Student: The target is a redoxin domain-containing protein from a Chloroflexota bacterium.

Target sequence: MSTATTGLRVKITDQMPSVGQRATDGYLLNLRTFVGRQPAIFLFFGGPSLKGAPRERGDALANALKEAFARLGKLGVAVVGVTTDNEKQQADYVAELGLPYLLFCDERRIAVELLGIPTTSDRGNVNAEPTAFAVGLDGTILDIVEQAAPKGLVARLLEAIFPPG

Starting minibinder: KRYSLNPSPEFLEKEEKFDKLAAELRELIEKAKNPKIRKKAKEELRKVEDEFYDIQPSEDATDEERKKMDELSEEVDKLIIKLRALQ

Folding the sequences together gives this model.
């Protein structure tokens, strides 16, 4: 069931769709890359082309994943950020913030449009609204956090991947 | 061809095969000692990856799409062999 208020075209229990685009290491990354290997977190968010408070919110989300990255790695959970910025903008952003994880370059908005990720448009710049996915080992979408905020985000996604006993 | 939320199991199987070969080549590229060989191999892989991911996932892959996916996987395998020979 997709709620009319979200615009999302996927729901919890669906398989993460196949979409392959460049990542910031220069190699192609598919949203299904980790299926059969490890659970994964994907964060769609507005990147460096945003300004003001929206930029600060995006930075805070990126940094929340950065701060959790070592712990997520120890738990065997992959982390990928997704923005609609071009490869150069993403590379500069990764360097600026010192992000230890890859950004998936959705400049063509293939993933954003296929999944129905809400976007904002400002003077020709289209950015994803914060939306986080927890994807299980078998590729199943285990949680979708719309309008994601940095506080508590990683903990919520980890509860979906490793539910409490 | 339109993007599909639910590509066929056969499409996903061929994609997984390609991705595993590409990941193997990627590992070899990152271990290559010679920067010129590493850069060229990375460029060669990028070209094959671009061709593969221009084949948009669909619920019903055509015979031509299936054949092209297999051919591109073979290209990656050939690049693996070539790079190992240069190491």
């Amino acid at each position: 069931m997709s709620t009319a208020t979200t615009g999302l075209r996927v729901k919890i229990t669906d398989q993460m769709p196949s979409v392959g685009q460049r990542a910031t290491d220069g190699y192609l990354l598919n949203l299904r890359t980790f299926v059969g290997r490890q659970p994964a977190i994907f964060l769609f968010f507005g990147g460096p082309s945003l300004k003001g408070a929206p930029r600060e919110r995006g930075d805070a989300l990126a940094n929340a994943l950065k701060e959790a990255f070592a712990r997520l790695g120890k738990l065997g959970v992959a982390v990928v950020g997704v923005t609609t910025d071009n490869e150069k903008q993403q590379a500069d952003y990764v360097a600026e913030l010192g992000l230890p994880y890859l950004l998936f370059c959705d400049e063509r908005r293939i993933a954003v449009e296929l999944l129905g990720i809400p976007t904002t448009s400002d003077r020709g710049n289209v950015n994803a609204e914060p939306t986080a996915f927890a994807v299980g080992l078998d590729g199943t979408i285990l949680d979708i956090v719309e309008q994601a905020a940095p506080k508590g985000l990683v903990a919520r996604l980890l509860e979906a991947i490793f539910p409490p006993g | 061809k339109r993007y599909s939320l639910n590509p066929s199991p056969e499409f996903l199987e061929k994609e997984e095969k390609f991705d595993k070969l590409a990941a193997e080549l990627r590992e070899l590229i990152e271990k290559a000692k010679n920067p010129k060989i590493r850069k060229k191999a990375k460029e060669e892989l990028r070209k094959v990856e671009d061709e593969f991911y221009d084949i948009q996932p669909s619920e019903d892959a055509t015979d031509e799409e299936r054949k092209k996916m297999d051919e591109l996987s073979e290209e990656v395998d050939k690049l693996i062999i070539k790079l190992r020979a240069l190491q």

All structures and binding effects here are computed predictions, with nothing measured.

What happens with binder edits aspartate 50 to glutamine and tyrosine 53 to histidine?

Tutor: They bring a large predicted loss. Asp50 forms a salt bridge with target Arg22, which neutral glutamine only grazes. His53 still rests against target Gly20 and Leu28 but lacks tyrosine's hydrogen bond to Asn30. Either missing interaction could matter, and the starting design remains the reference.

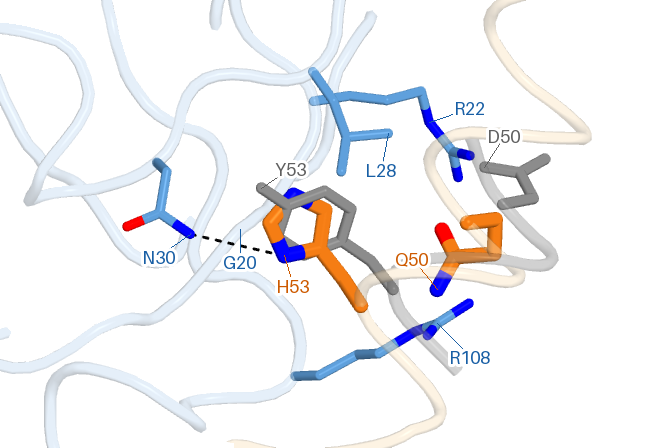
Tyrosine 53 to histidine and aspartate 50 to glutamine, with old side chains gray, new ones orange, and target Gly20, Arg22, Leu28, Asn30 and Arg108 blue. The close-ups each come from a single predicted structure, whose polar contacts are dashed; some don't hold up in repeat predictions, and the text doesn't count them.

Student: What about leucine 5 to tyrosine with arginine 26 to leucine?

Tutor: The modelled interface deteriorates sharply, leaving no reliable placement for the binder. In the reference, Leu5 nestles against target Arg9, Pro17 and Leu114, where tyrosine may be too bulky. Arg26 lies against target Tyr27 and hydrogen-bonds to the Leu28 backbone, which a leucine side chain cannot do.

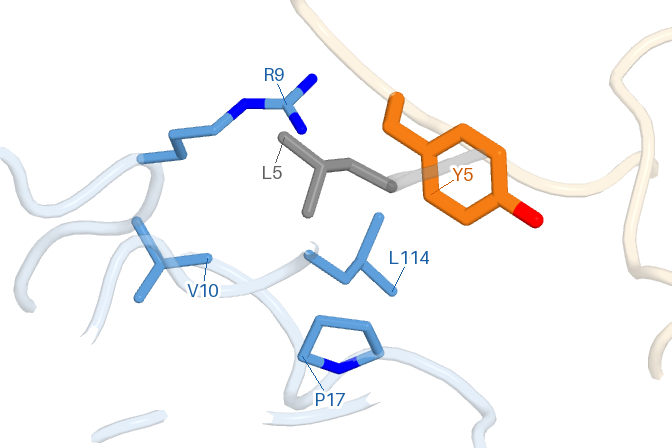
Leucine 5 to tyrosine, overlaid on the reference pose, near target Arg9, Val10, Pro17 and Leu114.

Student: And tyrosine 3 to arginine, asparagine 6 to tyrosine and lysine 20 to arginine?

Tutor: This variant is a predicted gain and becomes the reference. Asn6 makes no lasting contact, whereas Tyr6 packs against target Gln15 and Pro17 and hydrogen-bonds to the Gln15 backbone. Arg3 keeps the contact with target Ile110, and neither residue at binder position 20 engages the target. Tyr6 is a plausible contributor, though its effect is not isolated.

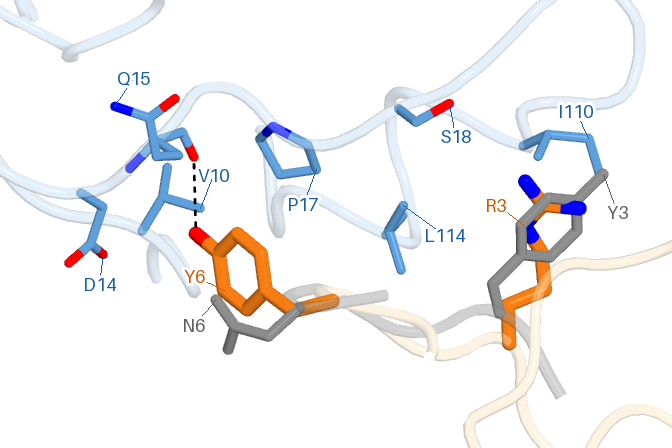
Tyrosine 3 to arginine and asparagine 6 to tyrosine, near target Gln15, Pro17, Ser18 and Ile110.

Student: How do serine 4 to proline and isoleucine 81 to glutamate fare?

Tutor: The modelled interface improves, so both edits join the reference. Their contacts do not explain it: binder position 4 only brushes target Leu114 before and after, and position 81 has no persistent contact. Proline might stiffen the binder's loop in a useful shape.

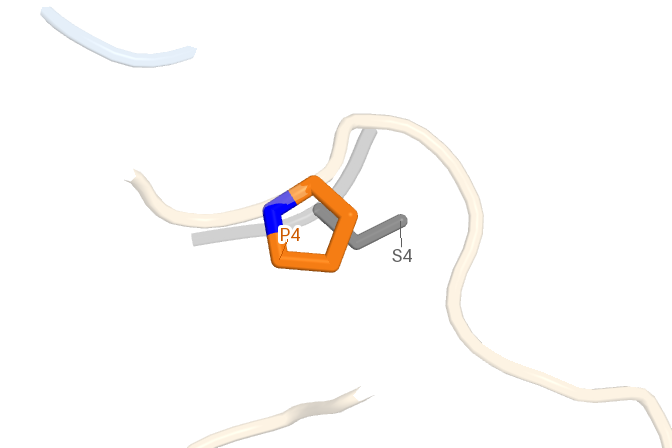
Serine 4 to proline, with no target residue near enough to draw.

Student: What follows from glutamate 15 to histidine and glutamate 30 to valine?

Tutor: A large predicted loss, with the binder's position now uncertain. Glu15 hydrogen-bonds to target Ser18, while Glu30 both touches and hydrogen-bonds to target Tyr27. Carboxylates suit those hydroxyl groups. Histidine may have the wrong geometry, and valine's side chain cannot hydrogen-bond.

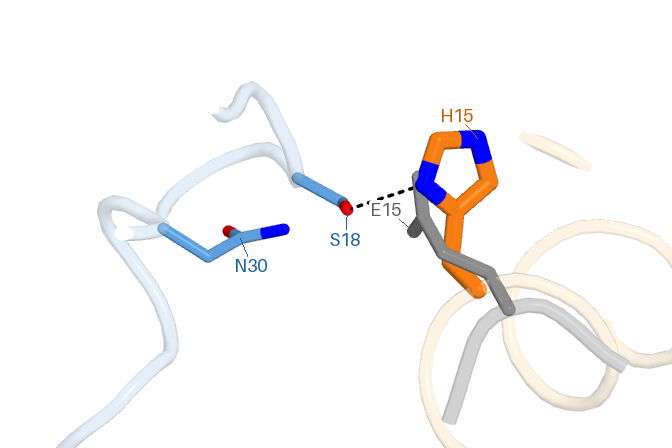
Glutamate 15 to histidine, beside target Ser18 and Asn30.

Student: Take arginine 2 to aspartate, glutamate 30 to tyrosine and aspartate 50 to glutamate.

Tutor: The modelled interface deteriorates badly, and no dependable pose emerges. Arg2 sits near target Arg9, so reversing its charge looks attractive. But the variant also replaces Glu30, the partner of target Tyr27, and lengthens the acid that pairs with target Arg22. Those edits could mask any benefit.

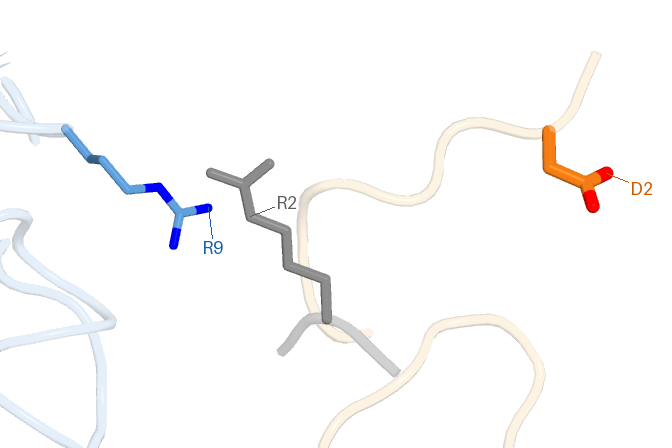
Arginine 2 to aspartate, overlaid on the reference pose, near target Arg9.

Student: What about tyrosine 6 to leucine with leucine 45 to glycine?

Tutor: The predicted loss is large, and the docking is unclear. Leucine lacks the ring and hydroxyl that Tyr6 offers target Gln15 and Pro17. Glycine removes the side chain that Leu45 sets against target Tyr27, and may also loosen the binder's second helix.

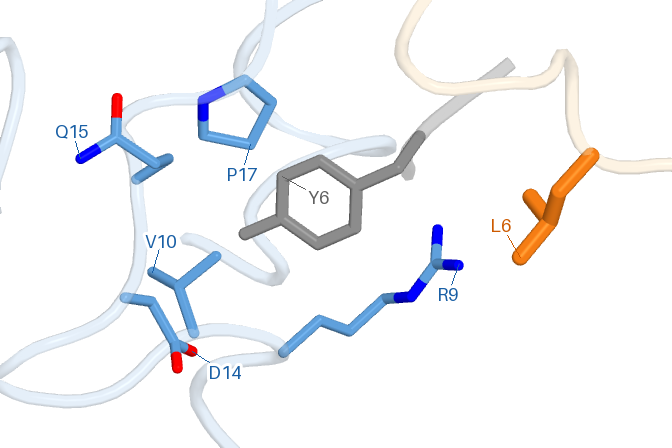
Tyrosine 6 to leucine, overlaid on the reference pose, near target Asp14, Gln15 and Pro17.

Student: And tyrosine 6 to methionine with leucine 45 to tyrosine?

Tutor: Again the modelled interface deteriorates greatly, with no trustworthy pose. Methionine cannot supply Tyr6's hydrogen bond, and a ring at binder position 45 may crowd target Tyr27. Leucine could be the right size there, but both variants also remove Tyr6, which alone might explain them.

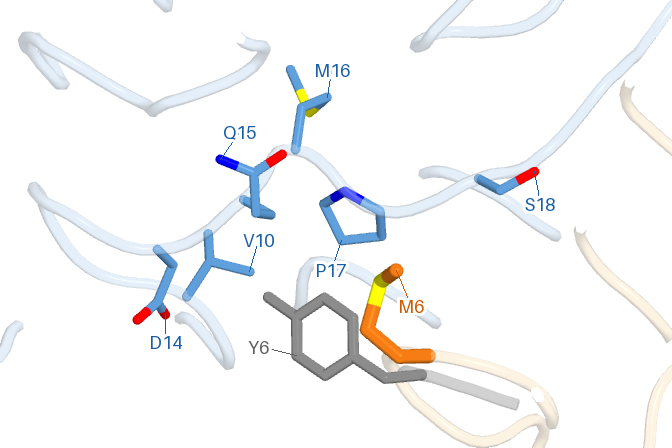
Tyrosine 6 to methionine, near target Gln15, Met16, Pro17 and Ser18.

Student: How about proline 4 to glutamine, arginine 26 to threonine and arginine 46 to leucine?

Tutor: Together they give a large predicted loss and no settled placement. Arg46 packs against target Arg22 despite their shared charge, and forms a salt bridge with target Glu87 that leucine cannot make. Threonine may be too short to replace Arg26 against target Tyr27, and any stiffening from Pro4 goes too.

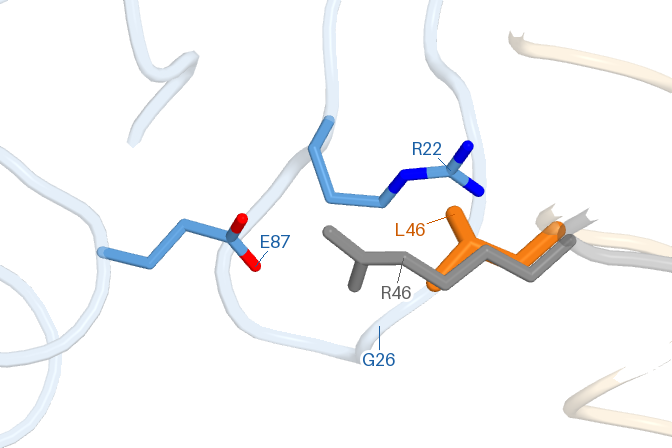
Arginine 46 to leucine, overlaid on the reference pose, near target Arg22, Gly26 and Glu87.

Student: What do arginine 2 to histidine and arginine 3 to threonine do?

Tutor: They produce a predicted loss, though a milder one. His2 has no regular target contact, removing the like-charge pairing with target Arg9. In the current reference, Arg3 hydrogen-bonds to the target's Ser18 backbone and lies against Ile110 and Leu114. Thr3 keeps Leu114 and bonds to Arg9 through its own backbone, but loses Ser18 and Ile110, suggesting that reach matters.

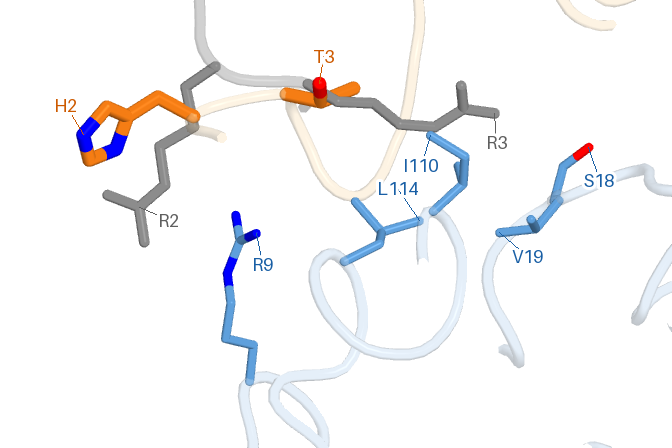
Arginine 3 to threonine and arginine 2 to histidine, near target Arg9, Ser18, Ile110 and Leu114.

Student: Consider glutamate 15 to glutamine, arginine 46 to tyrosine and aspartate 50 to glutamate.

Tutor: The modelled interface deteriorates severely, and the binder cannot be placed with confidence. Tyrosine lacks Arg46's charge for target Glu87. The other edits look conservative, but glutamine neutralizes the partner of target Ser18, and the longer glutamate may fit target Arg22 less well. Their shares cannot be separated.

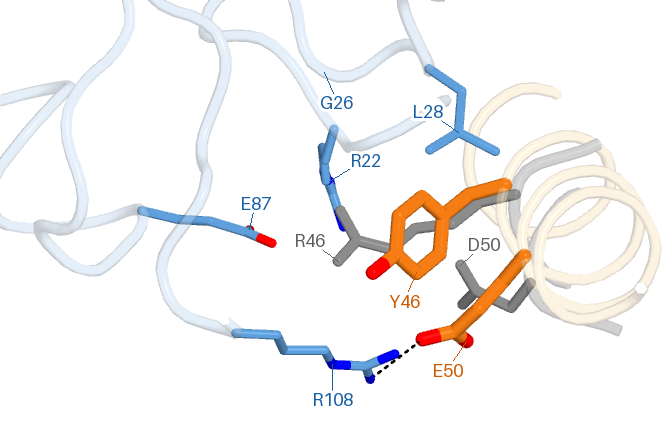
Arginine 46 to tyrosine and aspartate 50 to glutamate, near target Arg22, Glu87 and Arg108.

Student: What if we revert arginine 3 to tyrosine and proline 4 to serine?

Tutor: That is a large predicted loss. Tyr3 still covers target Ile110 and Leu114 but lacks the hydrogen bond to the Ser18 backbone. Ser4, like proline, just skims Leu114. Arginine's bond, proline's rigidity or both may matter, even with Tyr6 present.

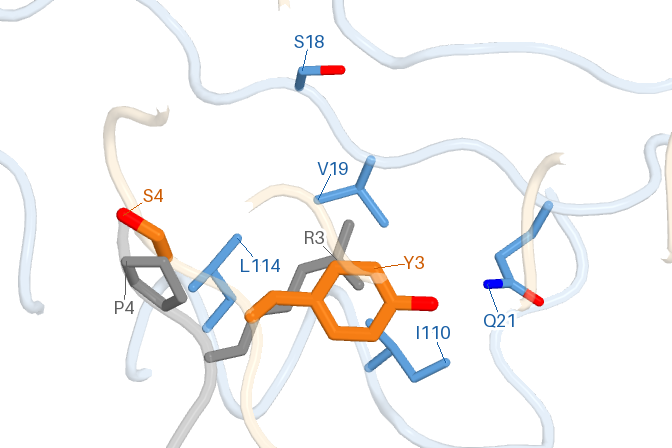
Arginine 3 to tyrosine and proline 4 to serine, near target Ser18, Ile110 and Leu114.

Student: And glutamate 30 to glycine with tyrosine 53 to glycine?

Tutor: The modelled interface deteriorates markedly, without a credible pose. Glu30's side chain is no longer there for target Tyr27, nor Tyr53's for target Gly20, Leu28 and Asn30. Glycine may also weaken both binder helices.

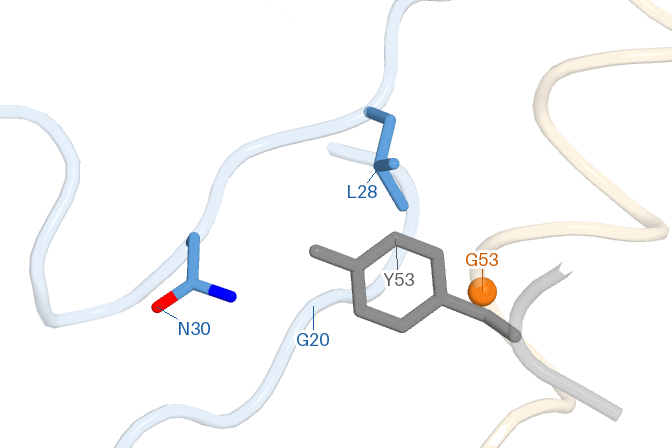
Tyrosine 53 to glycine, near target Gly20, Leu28 and Asn30.

Student: What comes of lysine 14 to tyrosine and arginine 26 to glutamine?

Tutor: A large predicted loss, with the binding arrangement unresolved. Lys14 has no consistent target contact, while Arg26 lies against target Tyr27. A long, positive side chain suits an aromatic ring, so the shorter, neutral glutamine is the likelier cause.

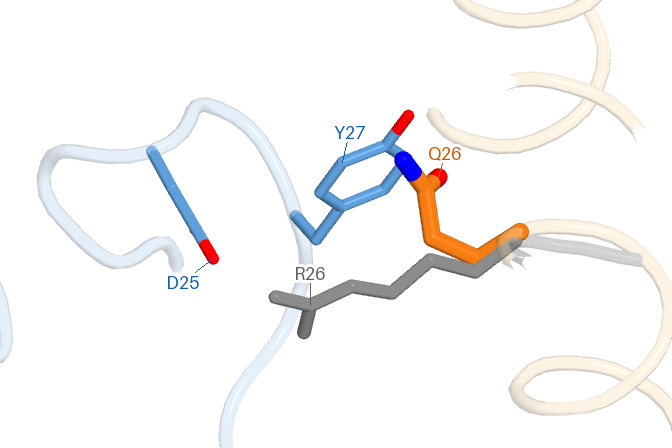
Arginine 26 to glutamine, overlaid on the reference pose, near target Asp25 and Tyr27.

Student: And glutamate 13 to arginine with lysine 14 to tyrosine?

Tutor: The modelled interface improves, making this the reference. Neither binder position holds a target contact before or after, so the contacts leave the gain unexplained. Tyr14 is tolerated here, which strengthens the suspicion that replacing Arg26 caused the previous loss.

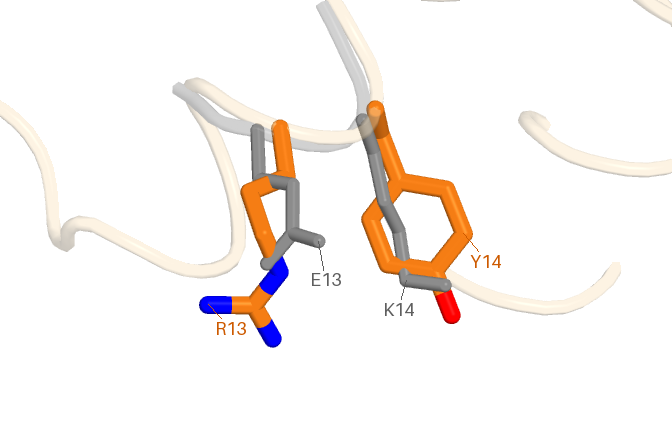
Glutamate 13 to arginine and lysine 14 to tyrosine, with no target residue near enough to draw.

Student: Which design is best overall?

Tutor: This latest reference, a large predicted gain over the start, with a confidently modelled interface. It carries forward Arg3, Pro4, Tyr6, Arg13, Tyr14, Arg20 and Glu81.

Final sequence: KRRPLYPSPEFLRYEEKFDRLAAELRELIEKAKNPKIRKKAKEELRKVEDEFYDIQPSEDATDEERKKMDELSEEVDKLIEKLRALQ

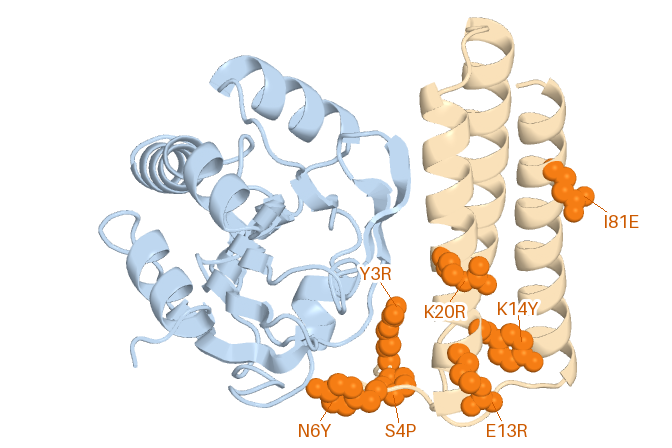
The final complex, with the target pale blue, the binder pale orange and side chains differing from the start as orange spheres.

Student: So what does this target want from a binder?

Tutor: The predictions favor a loop with long, hydrogen-bonding Arg3 reaching target Ser18, Ile110 and Leu114, followed by rigid Pro4. Hydrophobic Leu5 and aromatic Tyr6 meet target Pro17, with Tyr6 also bonding to the Gln15 backbone.

On the helices, they favor surrounding target Tyr27 with binder Arg26, Glu30, Lys42 and aliphatic Leu45. Binder Tyr53 covers target Gly20 and Leu28 and bonds to Asn30, while binder Glu15 bonds to target Ser18. Charges are matched: binder Glu49 and Asp50 with target Arg22, binder Arg46 with target Glu87 and, in the final model, binder Arg26 and Asp54 with target Asp25 and Arg108 respectively.

Because the edits come in groups, individual preferences remain inferences. Still, the predictions favor avoiding glycine at helical contacts, extra bulk at the two leucines, and edits that remove these charges or hydrogen bonds.